# Designing a Minibinder Against Bacterial Protein-L-isoaspartate O-Methyltransferase

The target is a bacterial protein-L-isoaspartate O-methyltransferase, an enzyme that helps repair proteins whose aspartate or asparagine residues have been damaged by age. The binder is a three-helix minibinder of 64 residues. Every structure and every change in binding described here is a computational model's prediction, not a laboratory observation.

Target sequence: MNDIERYKSAREAMVNSYIRGVIRDEHVINAMDKVPRHEFVEDQWRAYAYENRPLPIGSDQTISQPFIVATMTEALKIRPGDRVLEVGTGSGYQAAVLCELGADVYSLEIKPNLAISAKKNLERSGYPEVHVKCADGYSGWEEEAPFDKIIITAAPPTVPRELVHQLGPHGRLVLPLGERNQELMLFYKSKDGLHSEELAEVRFVPMTGKIQEESK

Starting binder sequence: MEELKAIVARLKELLEIFPDSRARTGVDWFYNEGPDDIDEDSPEAKRMVRYFKRALEELEAELR

Backbone model:
């Protein structure tokens, strides 16, 4: 069995063991089964890529657990053609999953080495169209706003107000919120205003940059 | 919406030739979920049309 077949089998096992039990949206499940997660980790971690755990990607950052990626993706209710802002590109894996669902993804990464490696990962994995910019996510991406969906993959101390302003009508925003006891939160706009829902307890890396200054 | 349906129908035909295309995810979404709940004059509907048009152009280019 060659490496392609081995990774395909491991990905199927990941989906069947950790994703189908918690995710009901078949399009999200199928995207998780197609995106080659092993291409988004360092060589020493490829053997563990399809386990349901975070893995190191450098710069004290991690690739999120597969079930967390799927949960956040499902909460956004991605449709083909959605414009999606991601804050915290990391390895690029979350962006690839969104892109597989037909999103036009705009992804911000504050750490230059991660932005460079994420671009490489996305290109070699078949997702070169993802827009990656090395920048502080605090102010979003004004030139490309508004976004139909926003996902933040690092935990800010408070909900970033600029990102909420860049969320379009009926938009959905998903983020981990809190310091020690973090909750994965869904925010969504309706004609009646901004609403929220708790999804799960989580542990993400802190969101760095200007958001830390504003929280004081 | 008639234009979108025609584009997606053509994509479905091309997916018989190119079964591993990423276009399959969006085509499957269209037939399973559908755009019936989407305002056809909305920006999101227009972006959806652009998505499927691009996918169609890419697959038709591969026919060569």
């Amino acid at each position: 069995m060659n490496d392609i077949e081995r990774y395909k089998s491991a990905r199927e096992a990941m989906v069947n063991s950790y994703i189908r039990g918690v995710i009901r949206d078949e399009h999200v499940i199928n995207a998780m089964d197609k995106v080659p997660r092993h291409e988004f980790v360092e060589d020493q971690w490829r053997a563990y890529a399809y386990e349901n755990r975070p893995l190191p990607i450098g710069s004290d950052q991690t690739i999120s657990q597969p079930f967390i990626v799927a949960t956040m993706t499902e909460a956004l209710k991605i449709r083909p053609g959605d414009r999606v802002l991601e804050v915290g590109t990391g390895s690029g894996y979350q962006a690839a999953v969104l892109c597989e669902l037909g999103a036009d993804v705009y992804s911000l990464e504050i750490k230059p080495n991660l932005a460079i490696s994420a671009k490489k990962n996305l290109e070699r994995s078949g997702y070169p169209e993802v827009h990656v910019k090395c920048a502080d996510g605090y102010s979003g991406w004004e030139e490309e706003a508004p976004f139909d969906k926003i996902i933040i993959t690092a935990a800010p101390p408070t909900v970033p107000r600029e990102l909420v302003h860049q969320l379009g009508p009926h938009g959905r925003l998903v983020l981990p919120l809190g310091e020690r006891n973090q909750e994965l939160m869904l925010f969504y706009k309706s004609k009646d205003g901004l609403h929220s829902e708790e999804l799960a307890e989580v542990r993400f890396v802190p969101m760095t940059g200007k958001i830390q200054e504003e929280s004081k | 919406m008639e234009e979108l349906k025609a584009i997606v129908a053509r994509l479905k035909e091309l997916l018989e030739i190119f079964p591993d295309s990423r276009a399959r995810t969006g085509v499957d979404w269209f037939y399973n979920e559908g755009p019936d709940d989407i305002d056809e004059d909305s920006p999101e509907a227009k972006r959806m049309v652009r998505y499927f048009k691009r996918a169609l152009e890419e697959l038709e280019a591969e026919l060569r």

## The chemical problem

The target site mixes several kinds of surface. It has acidic residues (D25, E26, E100, E129, D148), basic ones (K34, R79, R83), and less polar patches around P80, L101 and Y127. H27 and N30 lie on a helix within it. A binder must match charges without placing like beside like, and cover the nonpolar patches too.

The starting design meets the site mainly through helices 2 and 3. On helix 2, R22 forms salt bridges with target E100 and E129, T25 hydrogen-bonds to E100, and W29 packs against H27, R79 and P80. On helix 3, R47 pairs with D148, while Y51 and F52 cover P80. This is the first reference, and each design below is compared with the best one so far.

## A23V and Y51F

This design changes A23 on helix 2 to valine and Y51 on helix 3 to phenylalanine. Predicted binding is essentially unchanged, so the reference stays as it was. Neither A23 nor V23 has a steady contact with the target. Y51 packs on target P80 and G102, and F51 keeps both contacts. The tyrosine hydroxyl makes no recorded hydrogen bond here, which probably explains why an aromatic ring without it serves about as well.

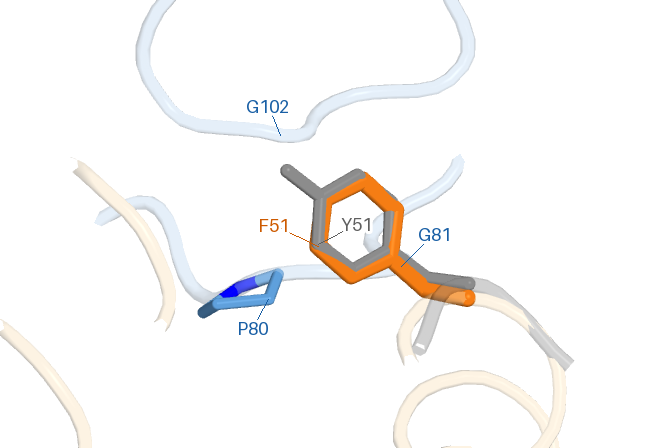
Y51F beside target residues P80, G81 and G102, with the old side chain in gray, the new one in orange and the target's residues in blue. The close-ups each come from a single predicted structure, whose polar contacts are dashed; the text follows the consensus of the predictions, so the two can differ.

## E44M, R47Y and Y51L

Three helix 3 residues change here: E44 to methionine, R47 to tyrosine and Y51 to leucine. The combination is predicted to be strongly deleterious, and the reference is kept. In the reference, E44 has only slight contact with R79 and D148, R47 packs on G81 and R83 and forms a salt bridge with D148, and Y51 covers P80 and G102. The model finds no reliable placement for the new binder. Losing the positive charge that faces D148 is a likely contributor, but the three changes cannot be separated.

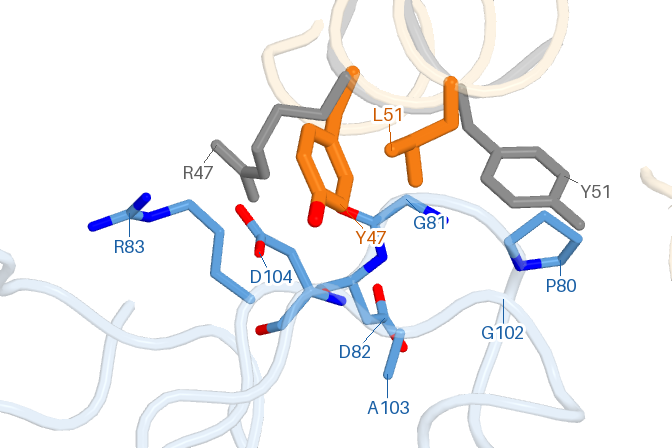
R47Y and Y51L laid onto the reference pose, near target residues P80, G81, R83 and G102.

## D28L and N32S

Both changes are on helix 2: D28 becomes leucine and N32 becomes serine. Predicted affinity is higher, and this design becomes the new reference. D28 only grazes target H27, whereas L28 packs on H27 and N30. N32 gives up its packing on H27, and S32 makes no steady contact in its place. T25 also gains a hydrogen bond to N30. The larger nonpolar surface at position 28 may account for the gain, though the two changes were made together.

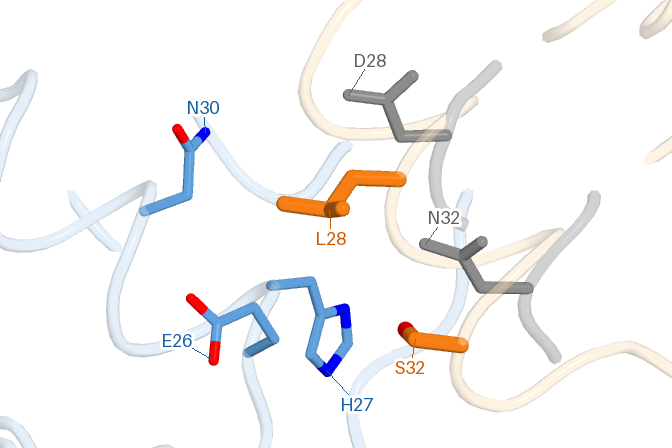
D28L and N32S beside target residues E26, H27 and N30.

## W29L and Y51E

This design replaces two aromatic residues, W29 on helix 2 with leucine and Y51 on helix 3 with glutamate. It is computed to be highly unfavorable, so the reference stands. W29 packs on target H27, R79 and P80, and Y51 packs on P80 and G102. With both replaced, the binder no longer has a dependable predicted position. The likely problem is the loss of broad aromatic surface around P80, but the design does not show which change matters more.

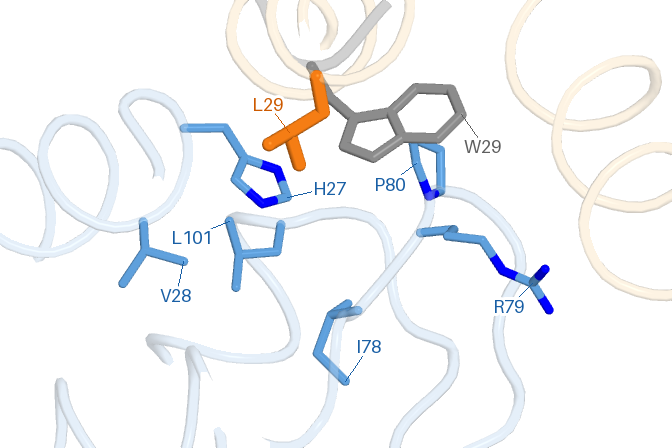
W29L laid onto the reference pose, near target residues H27, R79 and P80.

## D20A, T25S and R47M

Here D20, in the loop before helix 2, becomes alanine, T25 on helix 2 becomes serine, and R47 on helix 3 becomes methionine. The trio is predicted to destabilize the complex severely, and the reference is retained. D20 sits at the edge of contact with target K34. T25 hydrogen-bonds to N30 and E100 and packs on E100 and L101. R47 bonds to the backbone of G81 and forms a salt bridge with D148. No trustworthy pose remains after the changes. Methionine cannot supply arginine's charge, a plausible part of the loss, although the other two changes may share in it.

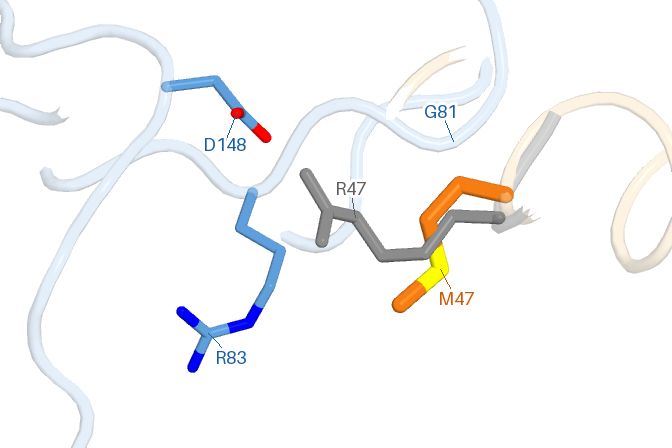
R47M laid onto the reference pose, near target residues G81, R83 and D148.

## L28V and M48Q

L28 on helix 2 becomes valine, and M48 on helix 3 becomes glutamine. Predicted binding is greatly reduced, and neither change is carried forward. L28 packs on target H27 and N30, while V28 touches E26 instead. M48 packs on R79, but Q48 has only weak contact with R79 and P80. Nearby, E44 gains packing on R79 as I38 loses it. Valine's shorter side chain may reach too little of the H27 and N30 surface, though M48Q could also contribute.

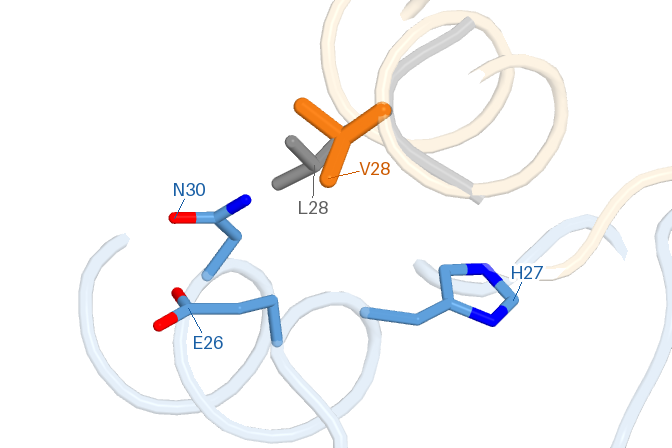
L28V beside target residues E26, H27 and N30.

## L28I, I38V and R47A

This design changes L28 on helix 2 to isoleucine, I38 in the following loop to valine, and R47 on helix 3 to alanine. Predicted affinity is lower, and the reference does not move. I28 still packs on target H27 and N30 and adds E26, so its contacts look sound. V38 keeps only a faint touch on R79, where I38 packed. A47 packs on G81 but loses the contact with R83, the hydrogen bond to G81 and the salt bridge with D148. That lost charge pairing is the most evident cost, but the loss cannot be assigned to it alone.

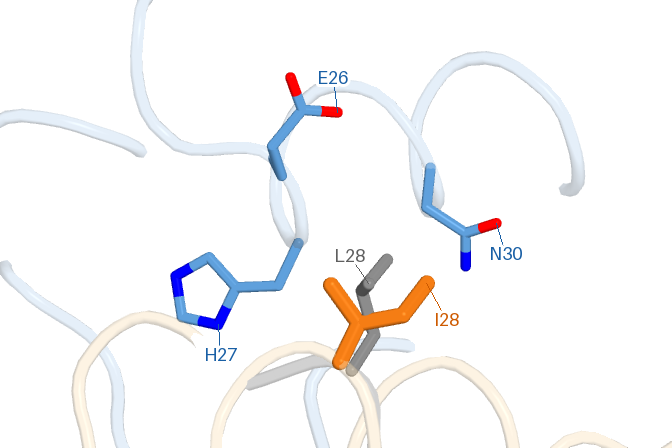
L28I beside target residues E26, H27 and N30.

## G26A

A single change turns G26 on helix 2 into alanine. It is predicted to be beneficial, and A26 joins the reference. G26 lies close to target P80 with little real contact, while A26 packs on it. One added methyl group probably fills space against the nonpolar proline. Because nothing else was changed, the predicted gain belongs to this substitution.

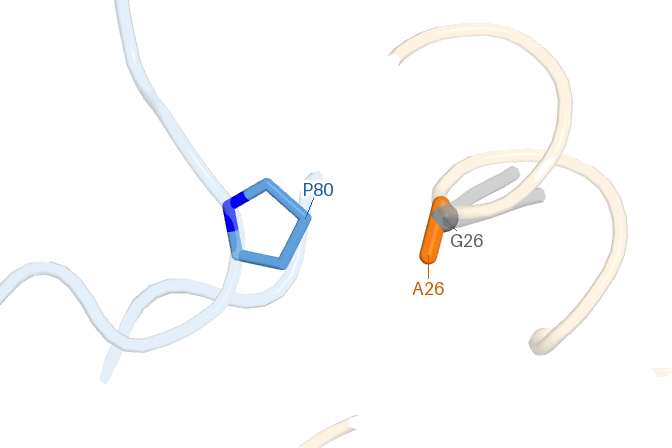
G26A beside target residue P80.

## S32E and E33K

Two neighbors on helix 2 change: S32 becomes glutamate and E33 becomes lysine. Predicted binding is reduced, and the reference remains in place. S32 has slight contact with H27, while E32 packs on E26. E33 sits near target D25, a like-charge pairing, and K33 turns this into a salt bridge. The new contact at position 33 looks favorable, so the contacts alone do not explain the lower prediction.

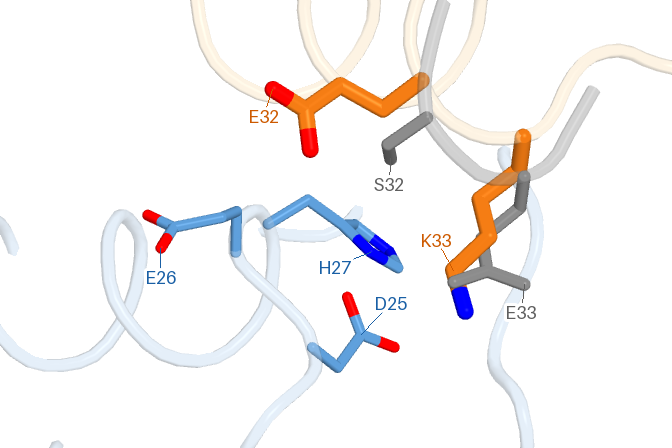
S32E and E33K beside target residues D25, E26 and H27.

## E33K

This design makes the lysine change at position 33 alone, leaving S32 in place. It is predicted to be strongly deleterious, and the reference is unchanged. Replacing E33 should relieve its repulsion with target D25, yet the model gives no firm pose in which K33 could make a salt bridge. Simple charge matching does not account for this result.

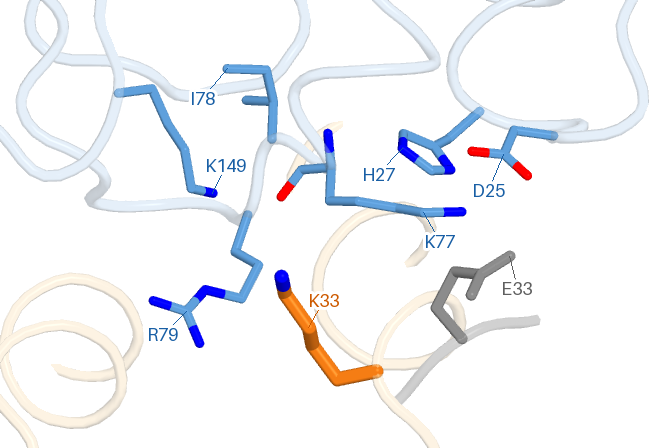
E33K laid onto the reference pose, near target residues D25, H27 and R79.

## S32E

Now the glutamate change at position 32 stands alone, with E33 kept. It is predicted to be roughly neutral, so the reference is not replaced. S32 barely meets H27, but E32 hydrogen-bonds to the H27 side chain and to the backbone of E26 and H27, and packs on D25 and E26. R24 also gains a hydrogen bond to N30. E32 lies close to the like-charged D25, and that repulsion may offset the new bonds.

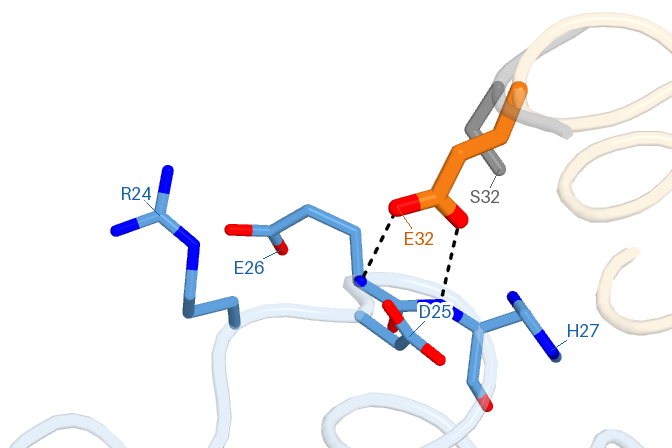
S32E beside target residues R24, D25, E26 and H27.

## L28M, E33P and E44V

L28 and E33 on helix 2 become methionine and proline, and E44 on helix 3 becomes valine. The set is computed to be very unfavorable, and the reference is kept. L28 packs on target H27 and N30, while E33 and E44 sit near the like-charged D25 and D148. Removing those two acids might seem helpful, but the model cannot place the new binder with confidence. Proline often disturbs helices, which may matter at position 33, though no single change can be blamed.

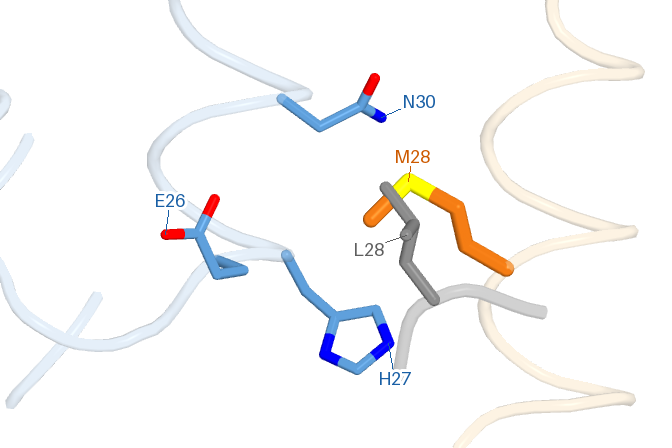
L28M beside target residues E26, H27 and N30.

## S32E, E33K and E62R

This design joins glutamate at 32 and lysine at 33, both on helix 2, with arginine in place of E62 near the end of helix 3. Predicted affinity is higher, and all three changes enter the reference. E32 hydrogen-bonds to H27 and to the backbone of E26 and H27, although it stays near the like-charged D25. K33 forms a salt bridge with D25 and packs on H27. Neither E62 nor R62 steadily touches the target. Yet E62R is the only difference from the earlier, weaker S32E and E33K pair, so it appears to help in this setting for a reason the contacts do not reveal.

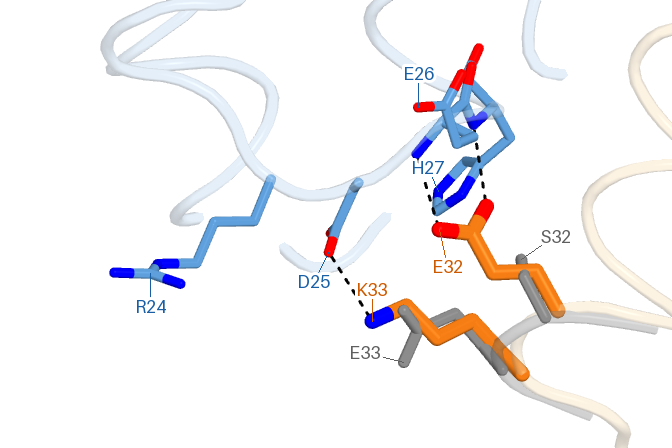
S32E and E33K beside target residues R24, D25, E26 and H27.

## A26G, L28Q and Y51V

A26 on helix 2 returns to glycine, L28 on the same helix becomes glutamine, and Y51 on helix 3 becomes valine. Predicted binding is drastically reduced, and the reference holds. A26 packs on target P80, L28 on E26, H27 and N30, and Y51 on P80 and G102. No convincing pose survives the changes. All three remove nonpolar or aromatic surface, a reasonable explanation for the combined loss but not a way to divide it.

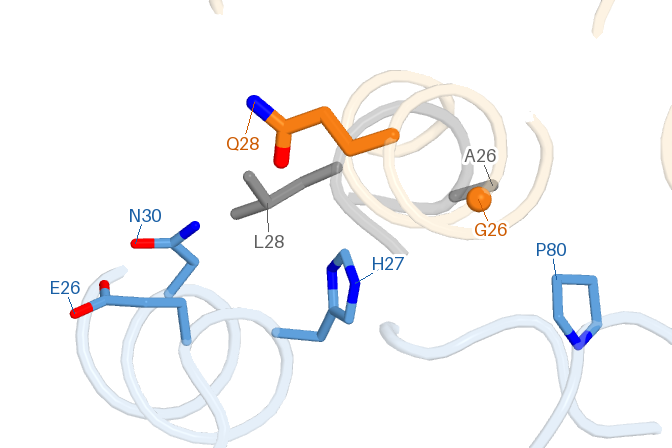
A26G and L28Q beside target residues E26, H27, N30 and P80.

## L15Q, F18A and E58R

These changes lie away from the interface: L15 on helix 1 becomes glutamine, F18 in the next loop becomes alanine, and E58 on helix 3 becomes arginine. Together they are predicted to destabilize the complex markedly, so the reference is not updated. None of the original residues steadily touches the target, and the altered binder has no well-defined predicted pose. L15 and F18 are nonpolar and may support the binder's own fold, but the contacts cannot confirm this.

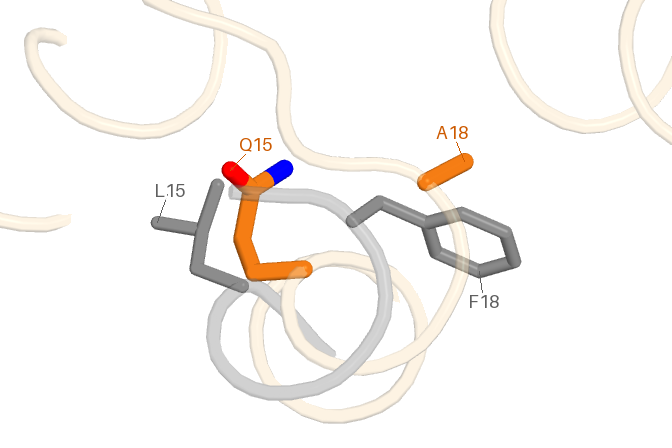
L15Q and F18A in the binder, with no target residue close enough to be drawn.

## The final design

The best design overall is the one that gained S32E, E33K and E62R on top of D28L, N32S and G26A. Its predicted affinity is far higher than that of the starting design, and its modelled interface is confident.

Final binder sequence: MEELKAIVARLKELLEIFPDSRARTAVLWFYEKGPDDIDEDSPEAKRMVRYFKRALEELEARLR

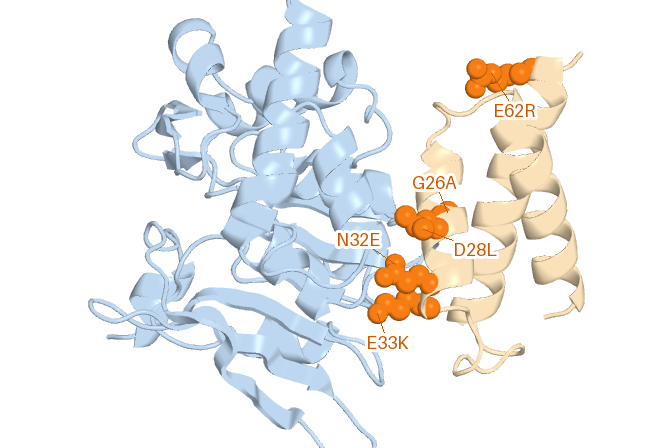
The whole final complex, with the target in pale blue, the binder in pale orange, and the side chains that differ from the start as orange spheres.

## What this target wants from a binder

The predictions favor a helix 2 that combines nonpolar packing with matched polar contacts. Leucine at 28 suits the surface formed by E26, H27 and N30; valine, isoleucine, methionine and glutamine all appeared in weaker designs, though always with other changes. Alanine at 26 is better supported, since it improved the prediction by itself through contact with P80. Tryptophan at 29 covers H27, R79 and P80, and its one replacement, made alongside Y51E, fared badly.

Charge matters at both ends of the site. R22 meets E100 and E129 and was never varied. At 47, arginine faces D148, and designs with tyrosine, methionine or alanine there all did worse, each with other changes present. T25 adds hydrogen bonds to N30 and E100, though its own importance was not isolated.

Position 51 favors an aromatic ring: tyrosine and phenylalanine are predicted to perform alike, while leucine, glutamate and valine appeared only in failing combinations. Positions 32 and 33 depend on their surroundings. Glutamate at 32 is about neutral alone, lysine at 33 is harmful alone, and the pair helps only with arginine at 62.

It is best, then, to avoid trimming the nonpolar and aromatic surface around P80, removing the positive charge opposite D148, or judging a charge swap by its nearest partner alone. Residues far from the target also deserve care, because changing them can cost as much as disturbing the interface.